Editing a minibinder against 8-oxo-dGTP diphosphatase

The surface covered by this 85-residue minibinder takes in part of a helix, a strand and several loops of an 8-oxo-dGTP diphosphatase from Acholeplasmataceae. The target sequence may be one domain of the enzyme. All structures and binding effects here, however believable, are computed and have not been measured.

Target sequence: MMNQKTVLIYIEKDNHYLLIHKRKADMNQNKYMGVGGKIEPNETAFDAAIRETYEETGLTIKPIYKGNIYFHSFEYTEQMILFKATEYSGEIKESDEGELTWVPKDKLRDLPMWEGDYYFLAKIDELKPFEMHLYYEGDKLVRVK

Starting binder: SYIPKTPEEVDQAIELQIELADKGQDILDEAKEEAEAGDYSDEETQEIYNKAKEKILPILKEMVKTVSPAVADYLYSFFKSNLGN

The predicted pose of the binder on its target:
Amino acid sequence: MMNQKTVLIYIEKDNHYLLIHKRKADMNQNKYMGVGGKIEPNETAFDAAIRETYEETGLTIKPIYKGNIYFHSFEYTEQMILFKATEYSGEIKESDEGELTWVPKDKLRDLPMWEGDYYFLAKIDELKPFEMHLYYEGDKLVRVK
Amino acid sequence: SYIPKTPEEVDQAIELQIELADKGQDILDEAKEEAEAGDYSDEETQEIYNKAKEKILPILKEMVKTVSPAVADYLYSFFKSNLGN
């Protein structure tokens, strides 16, 4: 059963990703991840990717669709529509969502991240969009499809 | 702006991106197979890659027109990185 649709965006420059360190006391607390959020009524995933990126970073992106990541935890499901961006404008501005950090691609394992994120990040640089299912029990990734 | 504005436009853009990316991937795979199958000089390998880059141009033109210039730029950069500059 699908509970939520969201967008997830990875901005890349010089083999770095712009990641956000989440501060809110929710399931993502203290994790590093791409920027993103819920798709609002009457907007497309592309609109949401642009809006969420601007709200969280101050940057305006040209989003590149990369596929769908289905997050499964117990009875909760979330469709995360994945985007990459290599073209952007504006200046980074901090927001209430968390702290922004440029992270080298080969240093991702040094950060607290959802384990499943490494799986789709391993494929995000492929030419073709893809689909992936991530199954969790708490913080533990138990299956990838 | 090539940002799709309706659910139908989003679906169409995604389907076309996938179709054109598949064609681009096939061209890349064929070029790499050809270059790796022979005992070619650097010059001969570069000619194989140059022909592949020529084959991608119509796909890029279609992608600019039907999907977005940003996606077309991404595909071209991907091609250059995988076949050398």

Each step edits the working design, meaning the best binder so far, and is compared with it.

Step 1. G84S changes a binder loop glycine that has no lasting contact with the target. For this binder, the edit is predicted to be about binding-neutral. Ser84 finds no steady partner either, which probably explains the indifference. The working design keeps glycine.

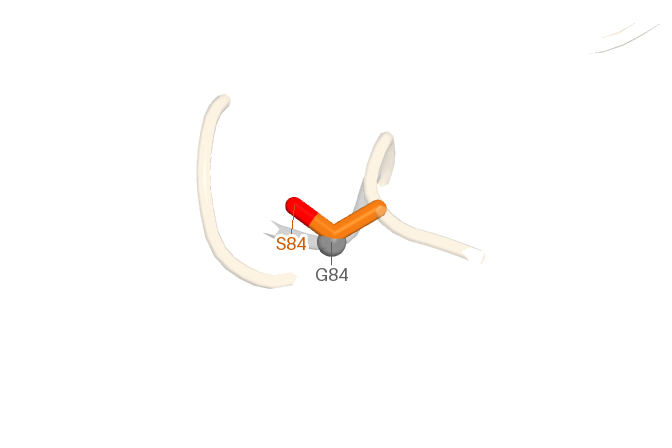
G84S, with no target residue near enough to draw; close-ups show old side chains in gray, new ones in orange and target residues in blue. Only one of the repeated predictions is pictured each time, with dashes for its possible hydrogen bonds; the text counts only contacts that most of the models share.

Step 2. I3P and P4K alter the binder's N-terminal loop, where Ile3 rests on target Ile50 and Pro63, and Pro4 on target Phe46. Our model estimates that the pair boosts binding. Pro3 has no stable contact, while Lys4 forms a salt bridge with target Asp47. The charge pairing may help, as may a loop reshaped by moving the proline, but neither edit is tested alone. Both enter the working design.

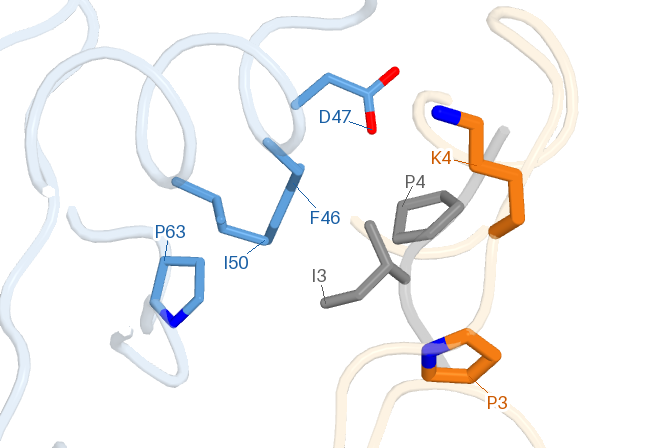
I3P and P4K with target Phe46, Asp47, Ile50 and Pro63.

Step 3. P7K replaces a proline in the binder's first helix that grazes target Thr44. The variant's predicted affinity falls relative to the working design. Lys7 sits near the target's Lys5, so repulsion between positive charges is a likely cost. Proline stays.

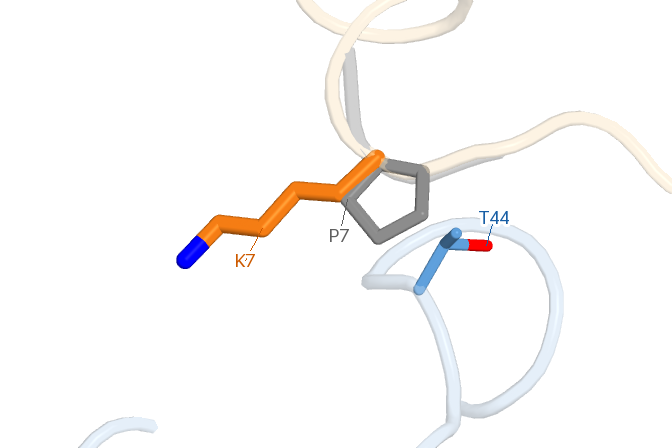
P7K with target Thr44.

Step 4. Y2F removes the hydroxyl from binder Tyr2, a loop residue lying against target Phe46, and comes with P7K beside target Thr44. For this binder, the pair is predicted to hinder binding severely. No reliable bound arrangement emerges. The drop exceeds that of P7K alone, suggesting that the hydroxyl matters in this background. Neither edit is kept.

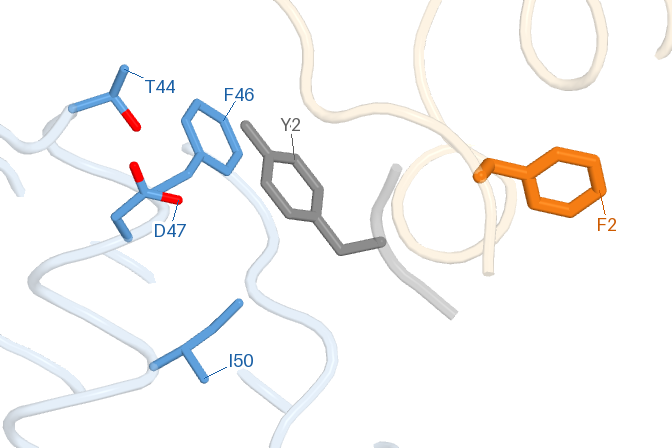
Y2F, overlaid on the earlier design's pose, with target Thr44, Phe46, Asp47 and Ile50.

Step 5. Y2F, at the loop contact with target Phe46, is now paired with V10S in the first helix, where binder Val10 meets target Thr44 and Phe46. Our model estimates that the pair diminishes binding. Phe2 has no steady partner and Ser10 reaches only Thr44. Both positions let go of Phe46, a plausible cause that cannot be pinned on either edit. Both are dropped.

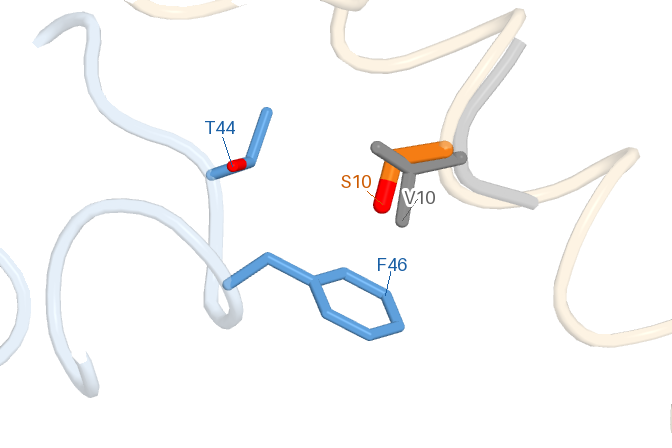
V10S with target Thr44 and Phe46.

Step 6. I14P changes a first-helix residue of the binder that lies against target Phe46 and Tyr65. Predicted affinity falls far below that of the working design, and the model cannot place the binder with confidence. Proline probably disrupts the helix while removing a branched hydrophobic side chain suited to those aromatic rings. Isoleucine stays.

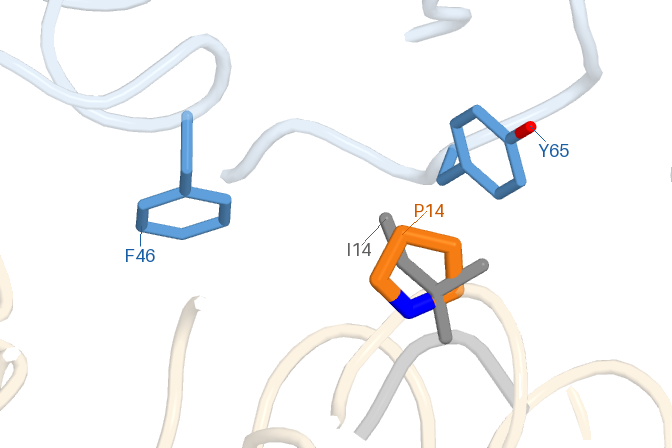
I14P with target Phe46 and Tyr65.

Step 7. D22E and Y74Q come together. Binder Asp22, in the first helix, forms a salt bridge with target Lys128. Binder Tyr74, in the third, contacts target Ile64, Lys84 and Leu127, and hydrogen-bonds to Lys66 and the backbone of Asp125 and Glu126. For this binder, the pair is predicted to hinder binding greatly. Glu22 keeps the bridge, but Gln74 retains only Ile64 and Lys66. Losing the ring's reach may hurt, though this step cannot separate the edits. Both are discarded.

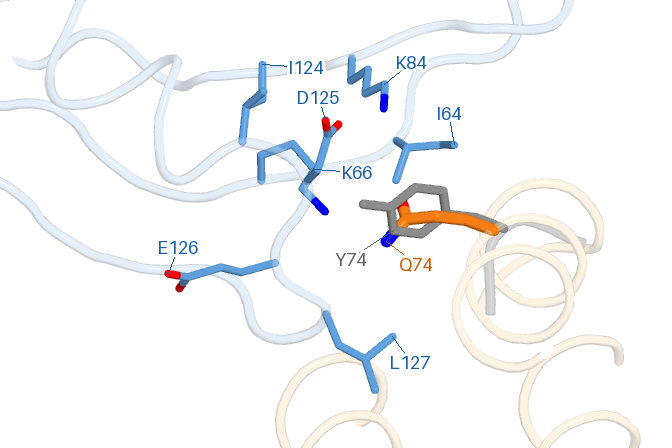
Y74Q with target Ile64, Lys66, Lys84, Asp125, Glu126 and Leu127.

Step 8. Y74K alone puts lysine in place of that binder ring between target Ile64 and Leu127. Our model estimates that it sharply diminishes binding, and no dependable complex appears. A flexible cation is probably a poor substitute for an aromatic ring here, especially near target Lys66 and Lys84. Tyrosine stays.

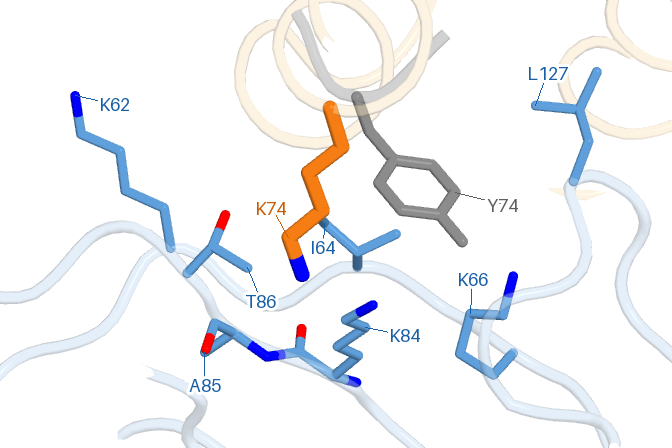
Y74K, overlaid on the earlier design's pose, with target Lys62, Ile64, Lys66, Lys84 and Leu127.

Step 9. D22E alone lengthens the binder acid that both leans on and pairs with target Lys128. The variant's predicted affinity is much lower than the working design's. The salt bridge survives without the close packing, and binder Ala21 gains contact with target Leu127. These small changes do not explain so large a loss, but D22E could by itself account for step 7. Aspartate stays.

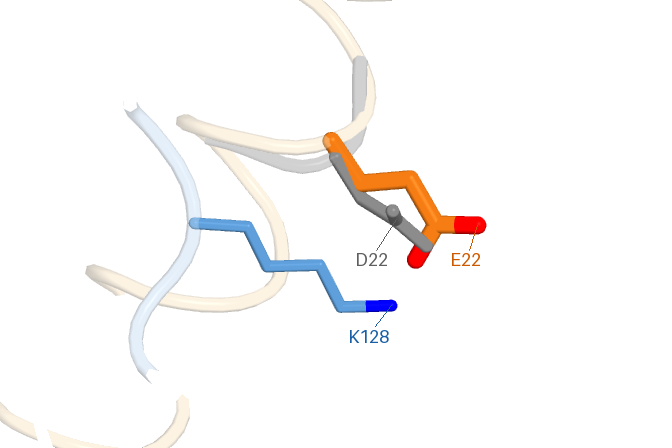
D22E with target Lys128.

Step 10. V71L enlarges a third-helix residue of the binder that only brushes target Ile64. For this binder, the edit is predicted to hinder binding markedly. Leu71 gets no better hold on Ile64. Binder Ala21 and Ala70 gain contacts, but binder Tyr74 loses target Leu127 and the Glu126 backbone, so the extra bulk may disturb how the tyrosine sits. Valine stays.

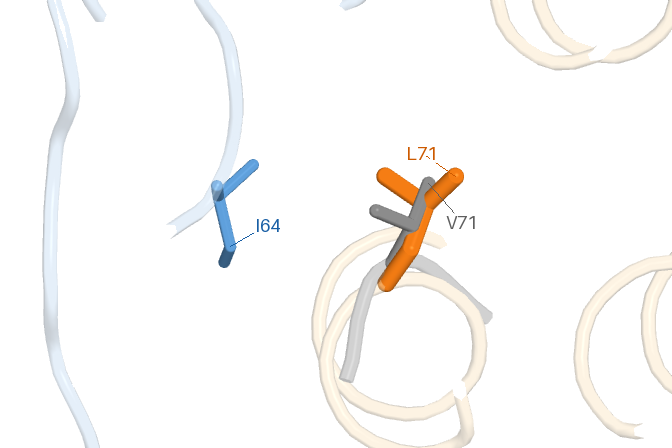
V71L with target Ile64.

Step 11. Q25R and F78Y change binder Gln25, which rests on target Lys128 from the first helix, and binder Phe78, which rests on target Glu126 and Leu127 from the third. Our model estimates that the pair greatly diminishes binding. The binder's placement becomes uncertain. Arginine could repel Lys128, but the added hydroxyl's share is unknown. Neither edit is kept.

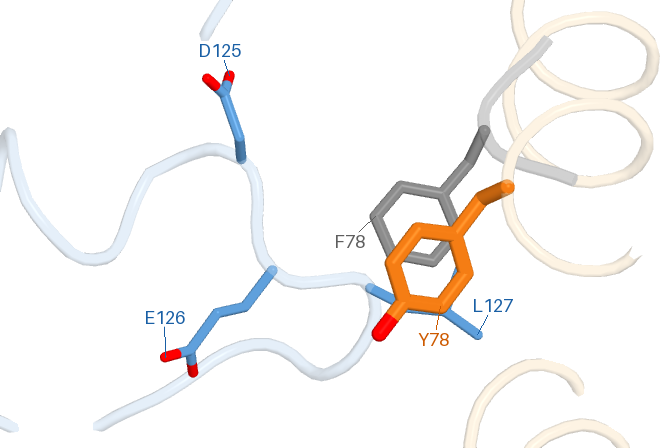
F78Y with target Asp125, Glu126 and Leu127.

Step 12. V10L adds a carbon to the binder side chain against target Thr44 and Phe46. Predicted affinity decreases relative to the working design. Leu10 touches the same residues, so the contacts offer no explanation; valine's compact shape may simply fit better. It stays.

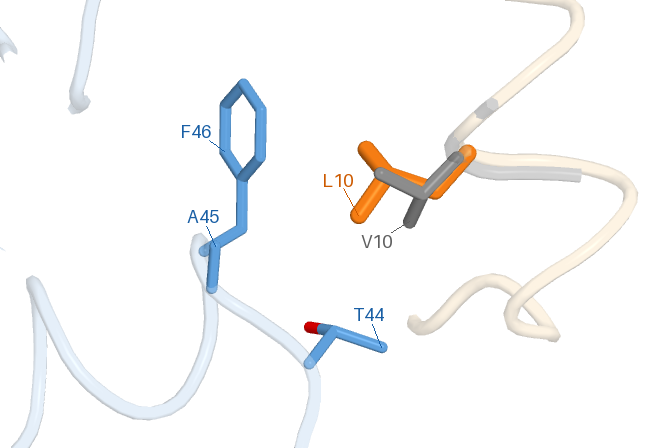
V10L with target Thr44, Ala45 and Phe46.

Step 13. Y2I replaces the binder's loop tyrosine on target Phe46, and A70W replaces a third-helix alanine in faint contact with target Lys62, Ile64 and Glu87. For this binder, the pair is predicted to hinder binding. Ile2 has no lasting contact, while Trp70 lies against Lys62 and hydrogen-bonds to the target's Pro63 backbone. Either edit could be responsible, and both are dropped.

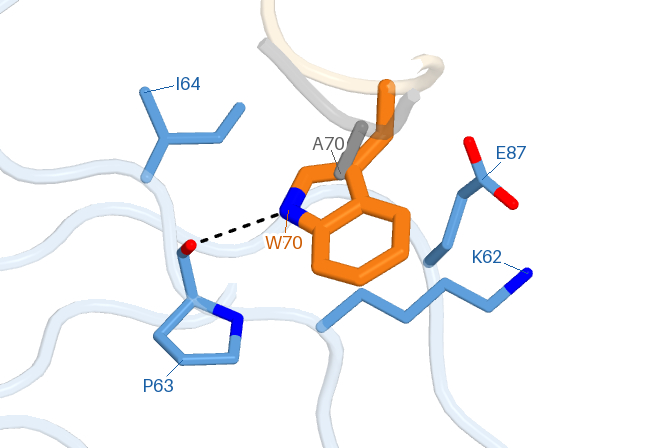
A70W with target Lys62, Pro63, Ile64 and Glu87.

Step 14. A70L alone changes the same binder alanine near target Lys62, Ile64 and Glu87. Our model estimates that it diminishes binding steeply, with no trustworthy placement. Leucine may suit the charged neighbors poorly. Size alone is an unlikely explanation, since the variant carrying tryptophan loses less. Alanine stays.

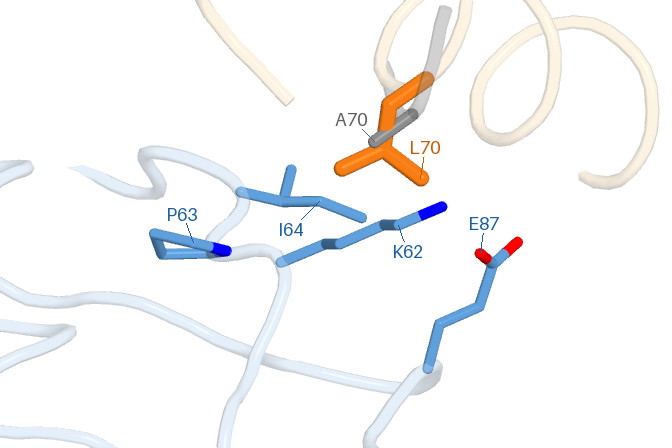
A70L with target Lys62, Pro63, Ile64 and Glu87.

Step 15. I14Y and L75P change binder Ile14, against target Phe46 and Tyr65, and binder Leu75, against target Leu127. The variant's predicted affinity is far below the working design's, and no convincing complex forms. Proline may break the third helix, or tyrosine may crowd the target's rings. Neither edit is carried forward.

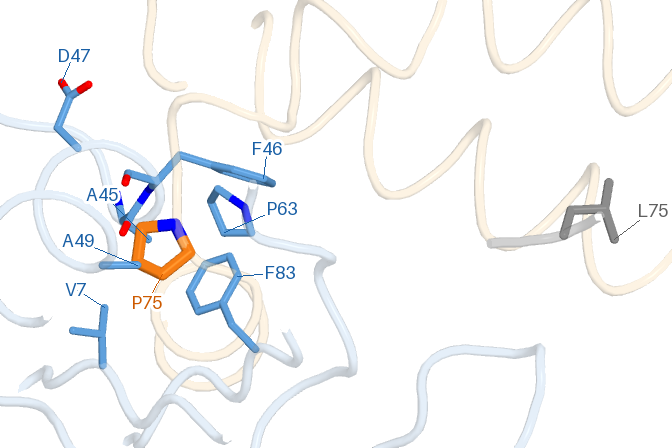
L75P, overlaid on the earlier design's pose, with target residues including Ala45, Phe46, Asp47, Pro63 and Phe83.

Step 16. K5M replaces a binder loop lysine that, in the working design, just skims target Thr44. For this binder, the edit is predicted to help binding greatly. Met5 settles on target Phe46, and the binder shifts. Binder Tyr2 gains target Lys62 and Pro63, and binder Ala21 gains target Leu127. Binder Asp73 no longer sits near the like-charged target Glu87, while binder Tyr74 gives up hydrogen bonds to target Lys66 and Asp125. A flexible, uncharged side chain probably suits the aromatic surface, though the repositioning may contribute too. K5M joins the working design.

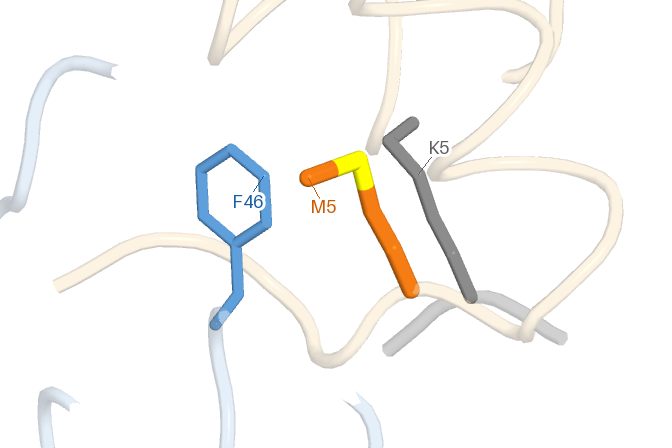
K5M with target Phe46.

Step 17. I14H and F78Y change binder Ile14, on target Phe46 and Tyr65, and binder Phe78, now on target Ile64 and Leu127. Our model estimates that the pair diminishes binding. Tyr78 keeps both partners and adds a hydrogen bond to the Leu127 backbone, but His14 loses Phe46, and binder Gln25 loses target Lys128. Uncovering Phe46 may be the cost, although neither edit is isolated. Both are dropped.

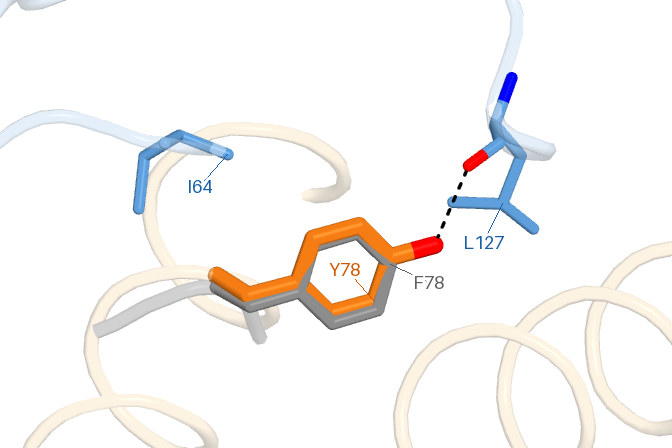
F78Y with target Ile64 and Leu127.

The best design carries I3P, P4K and K5M. It has a confidently modelled interface and is predicted to bind far better than the start.

Final binder: SYPKMTPEEVDQAIELQIELADKGQDILDEAKEEAEAGDYSDEETQEIYNKAKEKILPILKEMVKTVSPAVADYLYSFFKSNLGN

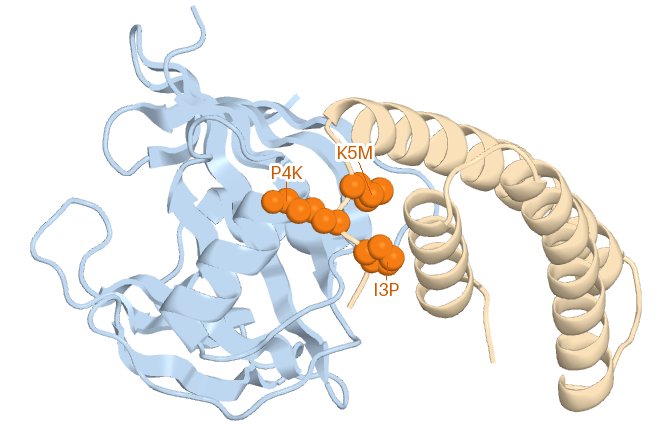
The whole final complex, with the target pale blue, the binder pale orange and side chains that differ from the start as orange spheres.

The predictions favor hydrophobic cover for target Phe46, supplied by binder Met5, a compact Val10, Ile14 and the Tyr74 ring. Binder Tyr74 and Phe78 also cover target Ile64, while target Leu127 takes binder Ala21, Phe78 and Leu83. Polar contacts complete the site: binder Tyr2 hydrogen-bonds to the backbone of target Lys62 and Pro63, binder Gln17 to that of target Tyr65, and binder Asp22 and Lys80 pair with target Lys128 and Glu87. The Lys4 bridge from step 2 is absent from the final interface.

The predictions disfavor proline within the contacting helices, lysine at binder positions 7 and 74, leucine at 10, 70 and 71, and glutamate at 22. These were tested before the binder shifted, so they may not all transfer. Keeping a charge or adding a hydrogen bond is no guarantee of better predicted binding; the largest computed gain comes from replacing a loosely engaged lysine with a nonpolar side chain that reaches target Phe46.